The target was a DUF167 domain-containing protein from a Candidatus Helarchaeota archaeon.

Target sequence, possibly one domain of the protein: MTVIVKPRSKQVFITQVDPTTYEIAIKSKPEKGKANKEIIEELAKFFKTKKSQITILKGHKSRQKIIQIEDF

Starting nanobody (VHH), numbered sequentially along the chain: QVQLVESGGGLVRPGGSLRLSCAASGSTFNPLLMGWYRQAPGKQRELVARIRGDGRAGYADSVKGRFTISRDNAKNAVYLQMNSLKPEDTAVYYCNAVTGRVSGGDYWGQGTQVTVSS

Modelled complex:
Amino acid sequence: MTVIVKPRSKQVFITQVDPTTYEIAIKSKPEKGKANKEIIEELAKFFKTKKSQITILKGHKSRQKIIQIEDF
Amino acid sequence: QVQLVESGGGLVRPGGSLRLSCAASGSTFNPLLMGWYRQAPGKQRELVARIRGDGRAGYADSVKGRFTISRDNAKNAVYLQMNSLKPEDTAVYYCNAVTGRVSGGDYWGQGTQVTVSS
């Protein structure tokens, strides 16, 4: 899936913008590590899966990321 | 605001089939995840199957190869085709939808009874 990140949000939410693309709003600043951790945590929560099943494949330093959710 | 309404439950003999349907009613609703859970008397509610908006599906091991989940995003509907039914599949089946919002999180249907008996 493609994930477009909105950092520094007051609210955490996820919107599906097309069949394979999601927009995620997170509270963390765009500093790498913090934002990526929060993205993984919130994806696990919303998709009801484990953090270990979520991998950022591409775009670790980008607002646009390619993310894999396994064990679906 | 949003109601999930299940249908298609009933009584069936072992080896039979049923198709459950669940449709959302209300305002604009675009869930990240839809699925089916079941609860037998005296047991905890358990995941049966779930499906993402892109059509990727996951199943409990106990139903793999027998059950198929599908989704119609235009109708905000989810379906569960249940084949080769066994007595241990007897339960109330609940439709679930997960929004992308922290507050208000999940929506649940009222449940539909599935009974598999001779």

All structures and binding effects described here were computed rather than measured.

## Variant 1: Gly100Tyr

The binder bearing Gly100Tyr was predicted to fall far short of the starting design. In the binder's CDR3 loop, Gly100 had formed a backbone-to-backbone hydrogen bond with target Ile14. With tyrosine there, the binder could not be placed reliably on the target. Such a bond draws two main chains close together, which probably left little room for an aromatic ring. The starting design remained the running best.

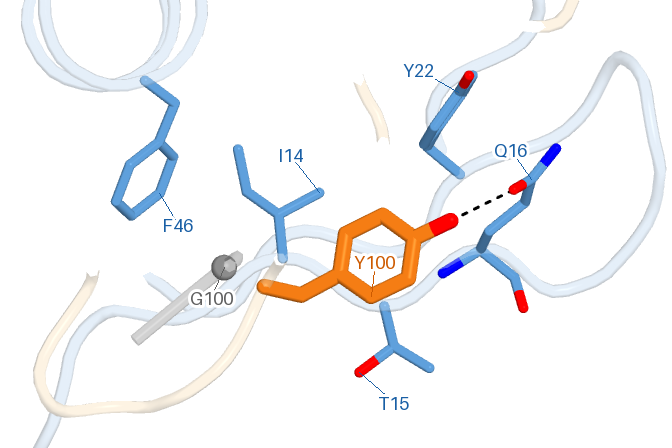
Gly100Tyr, with the old side chain in gray, the new one in orange, and target Ile14, Thr15, Gln16, Tyr22 and Phe46 in blue. Throughout, dashed lines are the polar contacts of just the one model drawn; the text follows the consensus of the predictions, so the two can differ.

## Variant 2: Pro31Leu

For the Pro31Leu variant, the predicted strength of binding grew. Pro31, in CDR1, had only grazed target Gln16, and leucine made no lasting contact. Its neighbours did, however: binder Phe29 settled against target Thr15, and binder Asn30 gained hydrogen bonds to the backbone of target Ile14 and Gln16, although binder Arg101 lost its packing against target Phe13. Proline restricts the backbone, so removing it may have let the loop fit more closely. Pro31Leu was carried forward.

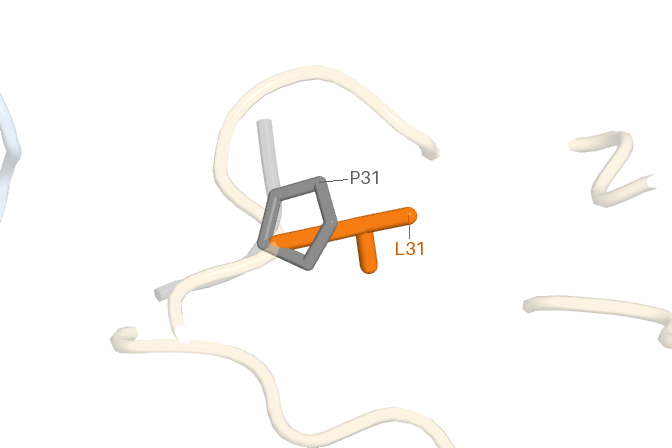
Pro31Leu, with no target residue near enough to be drawn.

## Variant 3: Asn30Ser

The Asn30Ser variant was compared with the running best, and its modelled binding was judged far worse. Asn30, in CDR1, had hydrogen-bonded to the backbone of target Ile14 and Gln16, whereas the serine variant had no dependable binding mode. Serine can also form hydrogen bonds, but its shorter side chain probably could not span the same distance as the amide.

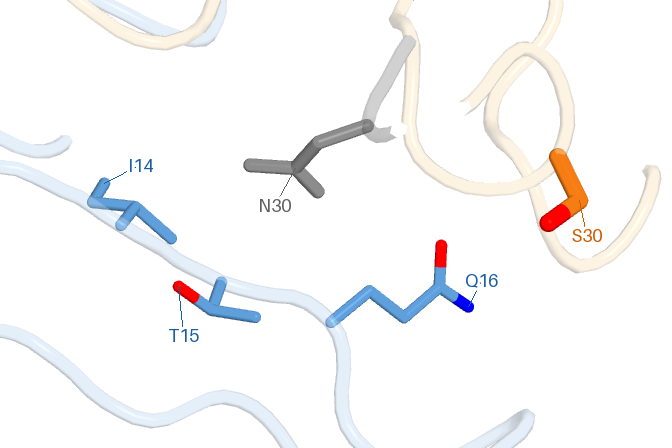
Asn30Ser, laid onto the earlier design's pose, beside target Ile14, Thr15 and Gln16.

## Variant 4: Leu32Gly

In brief, the prediction for Leu32Gly was far worse binding. Leu32, in CDR1, had nestled among target Ile14, Tyr22, Phe46 and Phe47, a largely hydrophobic patch. Without its side chain, no convincing complex emerged. Glycine presumably left the patch unfilled and may also have loosened the loop.

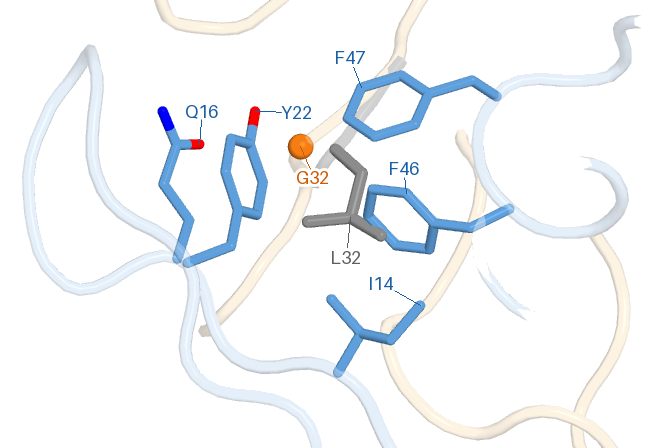
Leu32Gly with target Ile14, Gln16, Tyr22, Phe46 and Phe47.

## Variant 5: Leu32Phe

If Leu32Phe went ahead, the running best was expected to remain the better binder by far. Leucine's fit against target Ile14, Tyr22, Phe46 and Phe47 gave way to an uncertain placement of the whole binder. Phenylalanine is also hydrophobic, so the likely problem was shape: a broad, rigid ring may not fit where a smaller branched chain does.

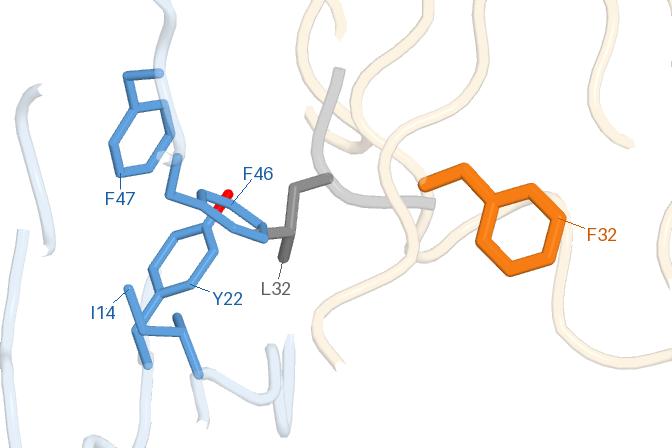
Leu32Phe with target Ile14, Tyr22, Phe46 and Phe47.

## Variant 6: Gly58Asn and Gly100Ala

Together, Gly58Asn and Gly100Ala severely compromised predicted affinity. Gly58, in CDR2, had only brushed target Phe72, while binder Gly100 had made the backbone bond to target Ile14. The variant found no well-defined position. Even a methyl group may have crowded position 100, but the effects of the two substitutions could not be separated.

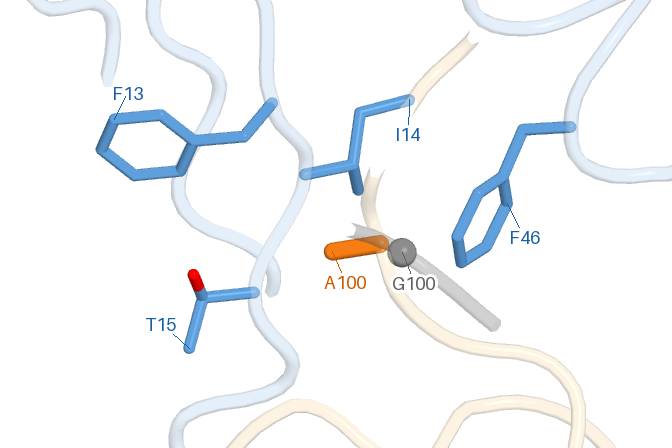
Gly100Ala with target Phe13, Ile14, Thr15 and Phe46.

## Variant 7: Leu32Gly and Arg101Leu

The binder bearing Leu32Gly and Arg101Leu greatly underperformed the running best in the predictions. Binder Leu32 had filled the hydrophobic patch, whereas Arg101, in CDR3, had made only glancing contact with target Val12, Phe13 and Phe46. No reliable complex was obtained. Leu32Gly had been enough to cause this alone, so the result showed only that Arg101Leu did not rescue it.

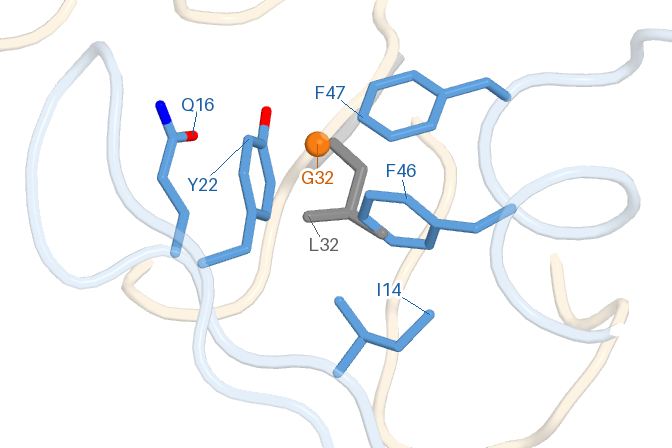
Leu32Gly beside target Ile14, Gln16, Tyr22, Phe46 and Phe47.

## Variant 8: Asn30Ser and Leu32Gly

For the variant with Asn30Ser and Leu32Gly, computed binding strength shrank sharply. CDR1 gave up both the amide that bonded to the backbone of target Ile14 and Gln16 and the leucine that occupied the hydrophobic patch, and the binder's placement became uncertain. Each substitution had been damaging alone, and neither made up for the other.

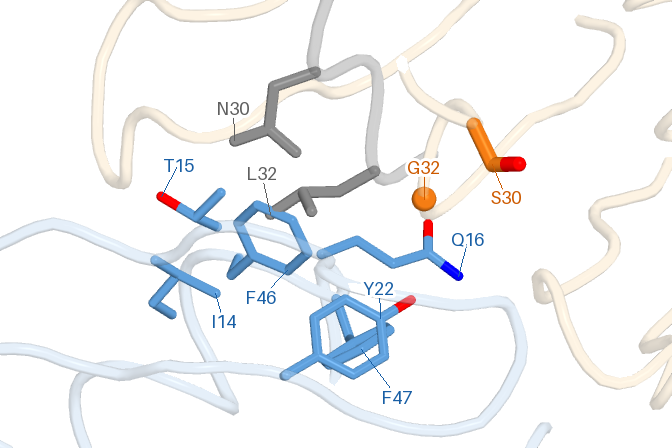
Asn30Ser and Leu32Gly with target Ile14, Thr15, Gln16, Tyr22, Phe46 and Phe47.

## Variant 9: Val98Phe

Set against the running best, the Val98Phe variant was predicted to bind far worse. Val98, in CDR3, had rested against target Lys48, whose long hydrocarbon stem can offer a surface to a small nonpolar residue. Phenylalanine yielded no trustworthy arrangement of the two proteins, perhaps because its ring held them apart.

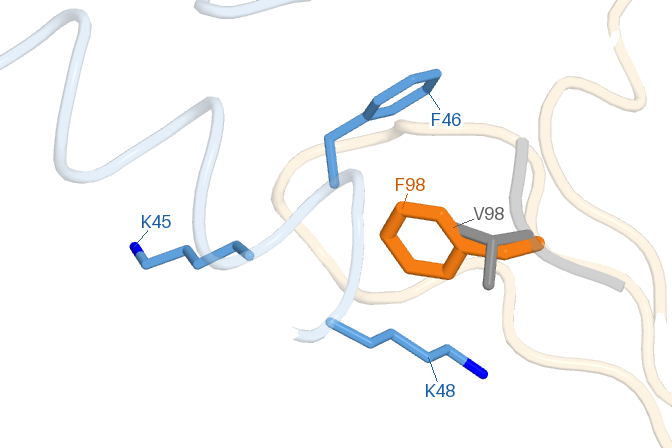
Val98Phe with target Lys45, Phe46 and Lys48.

## Variant 10: Leu32Tyr and Gly53Phe

The computed verdict on Leu32Tyr with Gly53Phe was simple: far worse. Binder Leu32 had sat in the hydrophobic patch, and Gly53, in CDR2, had lain just within reach of target Gln16. With both rings added, the binder had no settled orientation. Tyrosine may have been too bulky at position 32, as phenylalanine seemed to be, though Gly53Phe could also have contributed.

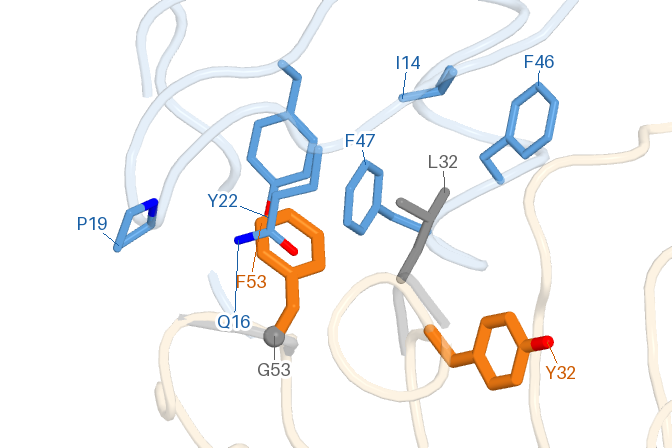
Leu32Tyr and Gly53Phe, laid onto the earlier design's pose, with target Ile14, Gln16, Pro19, Tyr22, Phe46 and Phe47.

## Variant 11: Arg50Lys

If Arg50Lys went ahead, the running best was predicted to be outperformed by a wide margin. Arg50, in CDR2, had hydrogen-bonded to the backbone of target Lys48 and leaned on target Phe72. Lysine kept both interactions and added a salt bridge to target Asp71. Since the charge was unchanged, its compact amino group may simply have suited the local geometry better than arginine's broad, flat tip.

Elsewhere, binder Val98 shifted from target Lys48 to Phe46, while binder Phe29 and Leu32 lost their packing against target Thr15 and Phe47, respectively. Arg50Lys joined Pro31Leu in the running best.

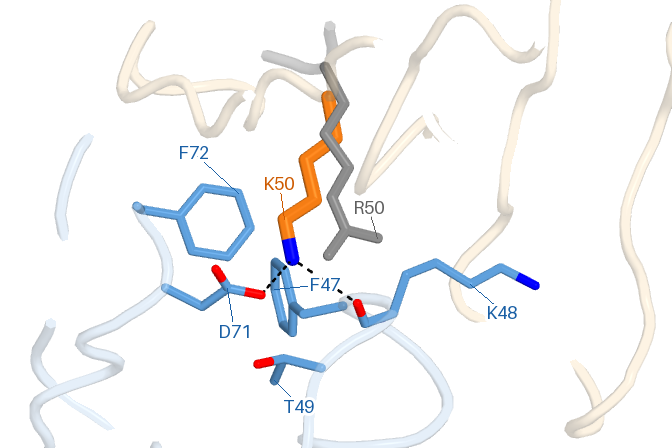
Arg50Lys with target Phe47, Lys48, Thr49, Asp71 and Phe72.

## Variant 12: Leu33Val and Asp54Thr

The Leu33Val and Asp54Thr substitutions greatly weakened modelled affinity. Leu33, in CDR1, had lain against target Phe47, Lys48 and Phe72, while Asp54, in CDR2, had only skimmed target Gln16 and Pro19. The variant could not be positioned with confidence. Valine may have been too short to cover leucine's surface, but neither substitution was tried alone.

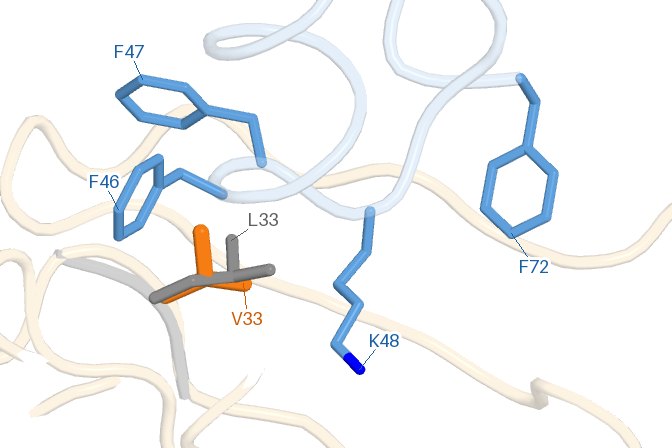
Leu33Val with target Phe46, Phe47, Lys48 and Phe72.

## Variant 13: Gly53Ala and Thr99Lys

The binder bearing Gly53Ala and Thr99Lys was computed to trail far behind the running best. Both positions stayed peripheral: Ala53 in CDR2 grazed target Pro19 and Tyr22 as well as Gln16, and Lys99 in CDR3 brushed target Phe46 as threonine had. Binder Leu32 regained its contact with target Phe47, but binder Lys50 lost its salt bridge to target Asp71. That loss may have mattered, although the contacts at the substituted positions did not explain it.

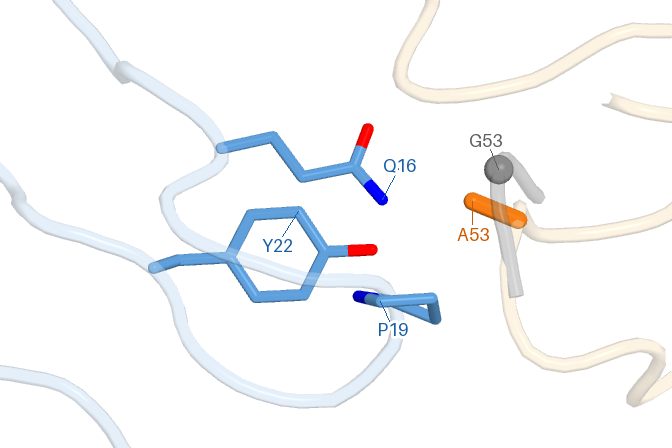
Gly53Ala with target Gln16, Pro19 and Tyr22.

## Variant 14: Gly100Asn

For the Gly100Asn variant, the expected strength of binding declined. Asparagine preserved the backbone bond from CDR3 to target Ile14, but binder Asn30 lost its hydrogen bonds to the backbone of target Ile14 and Gln16. CDR1 and CDR3 met the same target strand, so a new side chain on one loop may have disturbed the other.

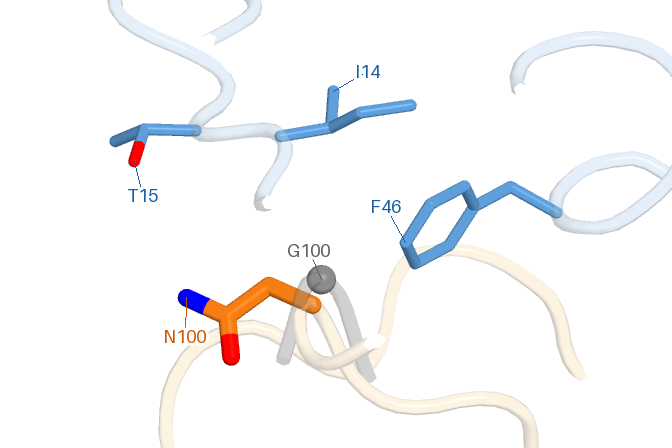
Gly100Asn with target Ile14, Thr15 and Phe46.

## Variant 15: Leu32Val and Arg101Leu

The variant with Leu32Val and Arg101Leu was weighed against the running best, and its predicted binding was judged better. In CDR1, Val32 kept leucine's contacts with target Ile14 and Phe46 and exchanged Tyr22 for Phe47. In CDR3, Leu101 lightly touched target Val12, Phe13 and Ile14, where arginine had grazed Phe13 and Phe46. Binder Ser103 gained packing against target Val12 and a hydrogen bond to target Glu42, and binder Val98 recovered its contact with target Lys48.

A smaller aliphatic residue may have filled the patch while letting CDR3 settle closer, or the change at position 101 may have repositioned that loop. The gain belonged to the pair, and both substitutions were carried forward.

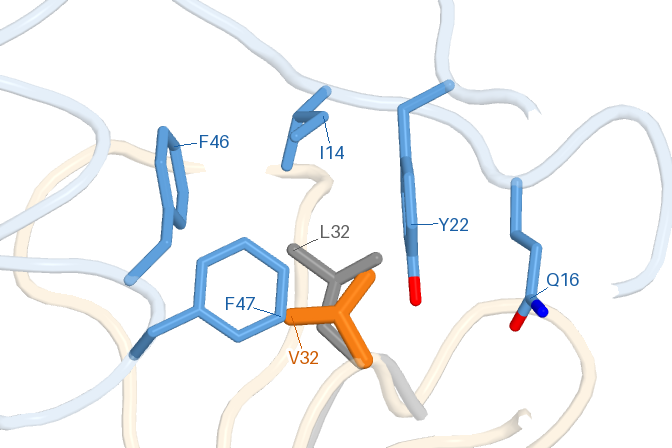
Leu32Val with target Ile14, Gln16, Tyr22, Phe46 and Phe47.

## Variant 16: Asn96Arg and Thr99Ile

Summed up briefly, Asn96Arg with Thr99Ile was far worse in predicted binding. In CDR3, Asn96 and Thr99 had made only marginal contact with target Lys48 and Phe46, respectively, yet the variant had no credible binding mode. Arginine may have been repelled by the target lysine, or either substitution may have reshaped the loop. The contacts did not settle the question.

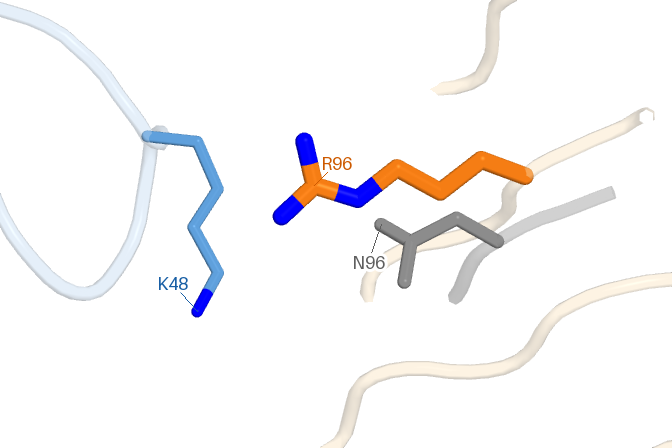
Asn96Arg with target Lys48.

## Variant 17: Asn30Ile and Leu33Asn

If Asn30Ile and Leu33Asn went ahead, the running best was expected to stay much the stronger binder. In CDR1, Asn30 had bonded to the backbone of target Ile14, and Leu33 had covered target Phe47, Lys48 and Phe72. The variant's position on the target was unresolved. Both changes plausibly hurt, since isoleucine's side chain cannot form hydrogen bonds and asparagine is a poor match for a nonpolar surface.

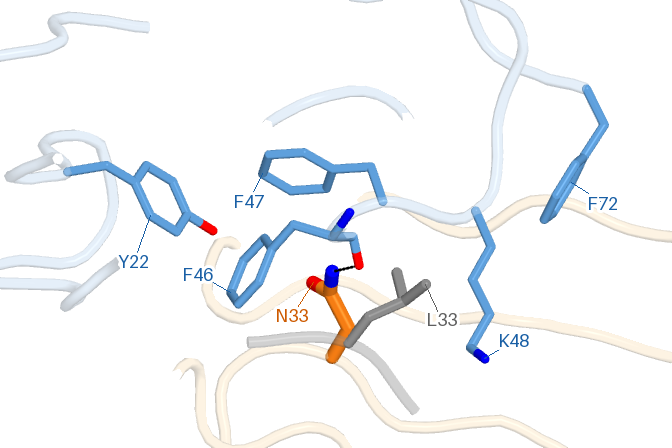
Leu33Asn with target Tyr22, Phe46, Phe47, Lys48 and Phe72.

## Variant 18: Gly100Ile

The Gly100Ile substitution sharply reduced computed affinity. Isoleucine kept the CDR3 backbone bond to target Ile14 and also pressed against that residue. Binder Asn30, Asp54 and Arg56 gained contacts with target Thr15, Pro19 and Phe72, respectively. However, Asn30 lost its hydrogen bond to target Ile14, and binder Val98 and Ser103 lost their packing against target Lys48 and Val12. The added bulk seemed to shift the binder into a poorer fit despite the new contacts.

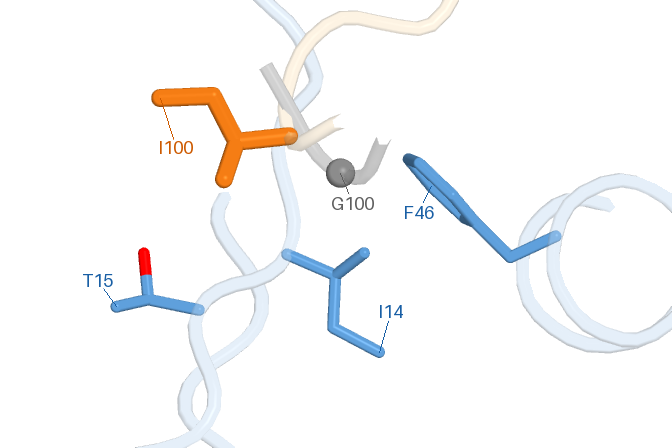
Gly100Ile with target Ile14, Thr15 and Phe46.

## Variant 19: Lys50Arg

The binder bearing Lys50Arg, a return to the original CDR2 residue, was predicted to perform far below the running best. Arginine retained the hydrogen bonds to the backbone of target Phe47 and Lys48 and the contact with Phe72, but lost the salt bridge to Asp71. Binder Arg56 paired with that aspartate instead, and target Phe72 gained binder Leu47 as a partner while losing binder Leu33 and Arg52. These replacements apparently did not compensate, supporting the inference that lysine's shape suited this site.

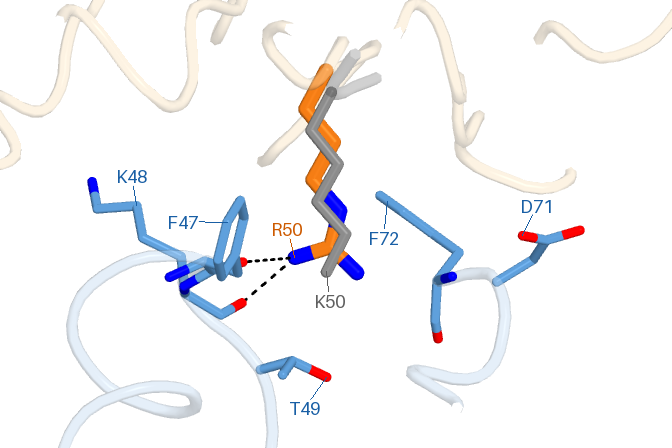
Lys50Arg with target Phe47, Lys48, Thr49, Asp71 and Phe72.

## The overall best design

The best design was variant 15, which carried Pro31Leu, Leu32Val, Arg50Lys and Arg101Leu. It was predicted to bind far better than the starting nanobody, and its interface was modelled with confidence.

Final sequence: QVQLVESGGGLVRPGGSLRLSCAASGSTFNLVLMGWYRQAPGKQRELVAKIRGDGRAGYADSVKGRFTISRDNAKNAVYLQMNSLKPEDTAVYYCNAVTGLVSGGDYWGQGTQVTVSS

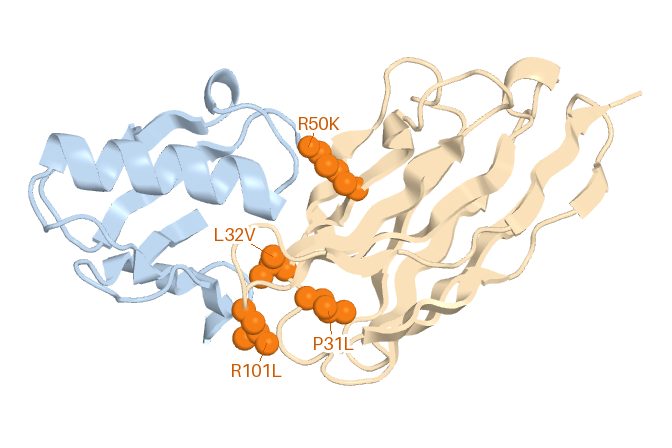
The final complex, with the target in pale blue, the binder in pale orange, and side chains that differ from the start as orange spheres.

## What this target wants from a binder

The predictions favored modest aliphatic side chains against the target surface formed by Ile14, Phe46, Phe47, Lys48 and Phe72. Binder position 32 accepted leucine or valine, while leucine at 33 and valine at 98 covered the adjoining surface.

Around that core, they favored closely fitted polar contacts. Binder Asn30 and the backbone of Gly100 held the main chain of target Ile14. Binder Lys50 bonded to the backbone of target Phe47 and Lys48 and paired with Asp71, and it was preferred to arginine in both directions of the swap. In the final model, binder Arg52 also lay against target Phe47 and Phe72, binder Ser103 engaged target Val12 and Glu42, and binder Asp106 formed a salt bridge with target Lys48, though these positions were never varied. Leucine was favored over proline at binder position 31, probably through its effect on the loop.

On the binder, the predictions argued against glycine or an aromatic ring at 32, phenylalanine at 98, and giving up the amide at 30. Every variant that replaced Leu33 or added a side chain at 100 also fared worse, although some carried a second substitution. Overall, they favored compact side chains that left the backbone hydrogen bonds to target Ile14 undisturbed.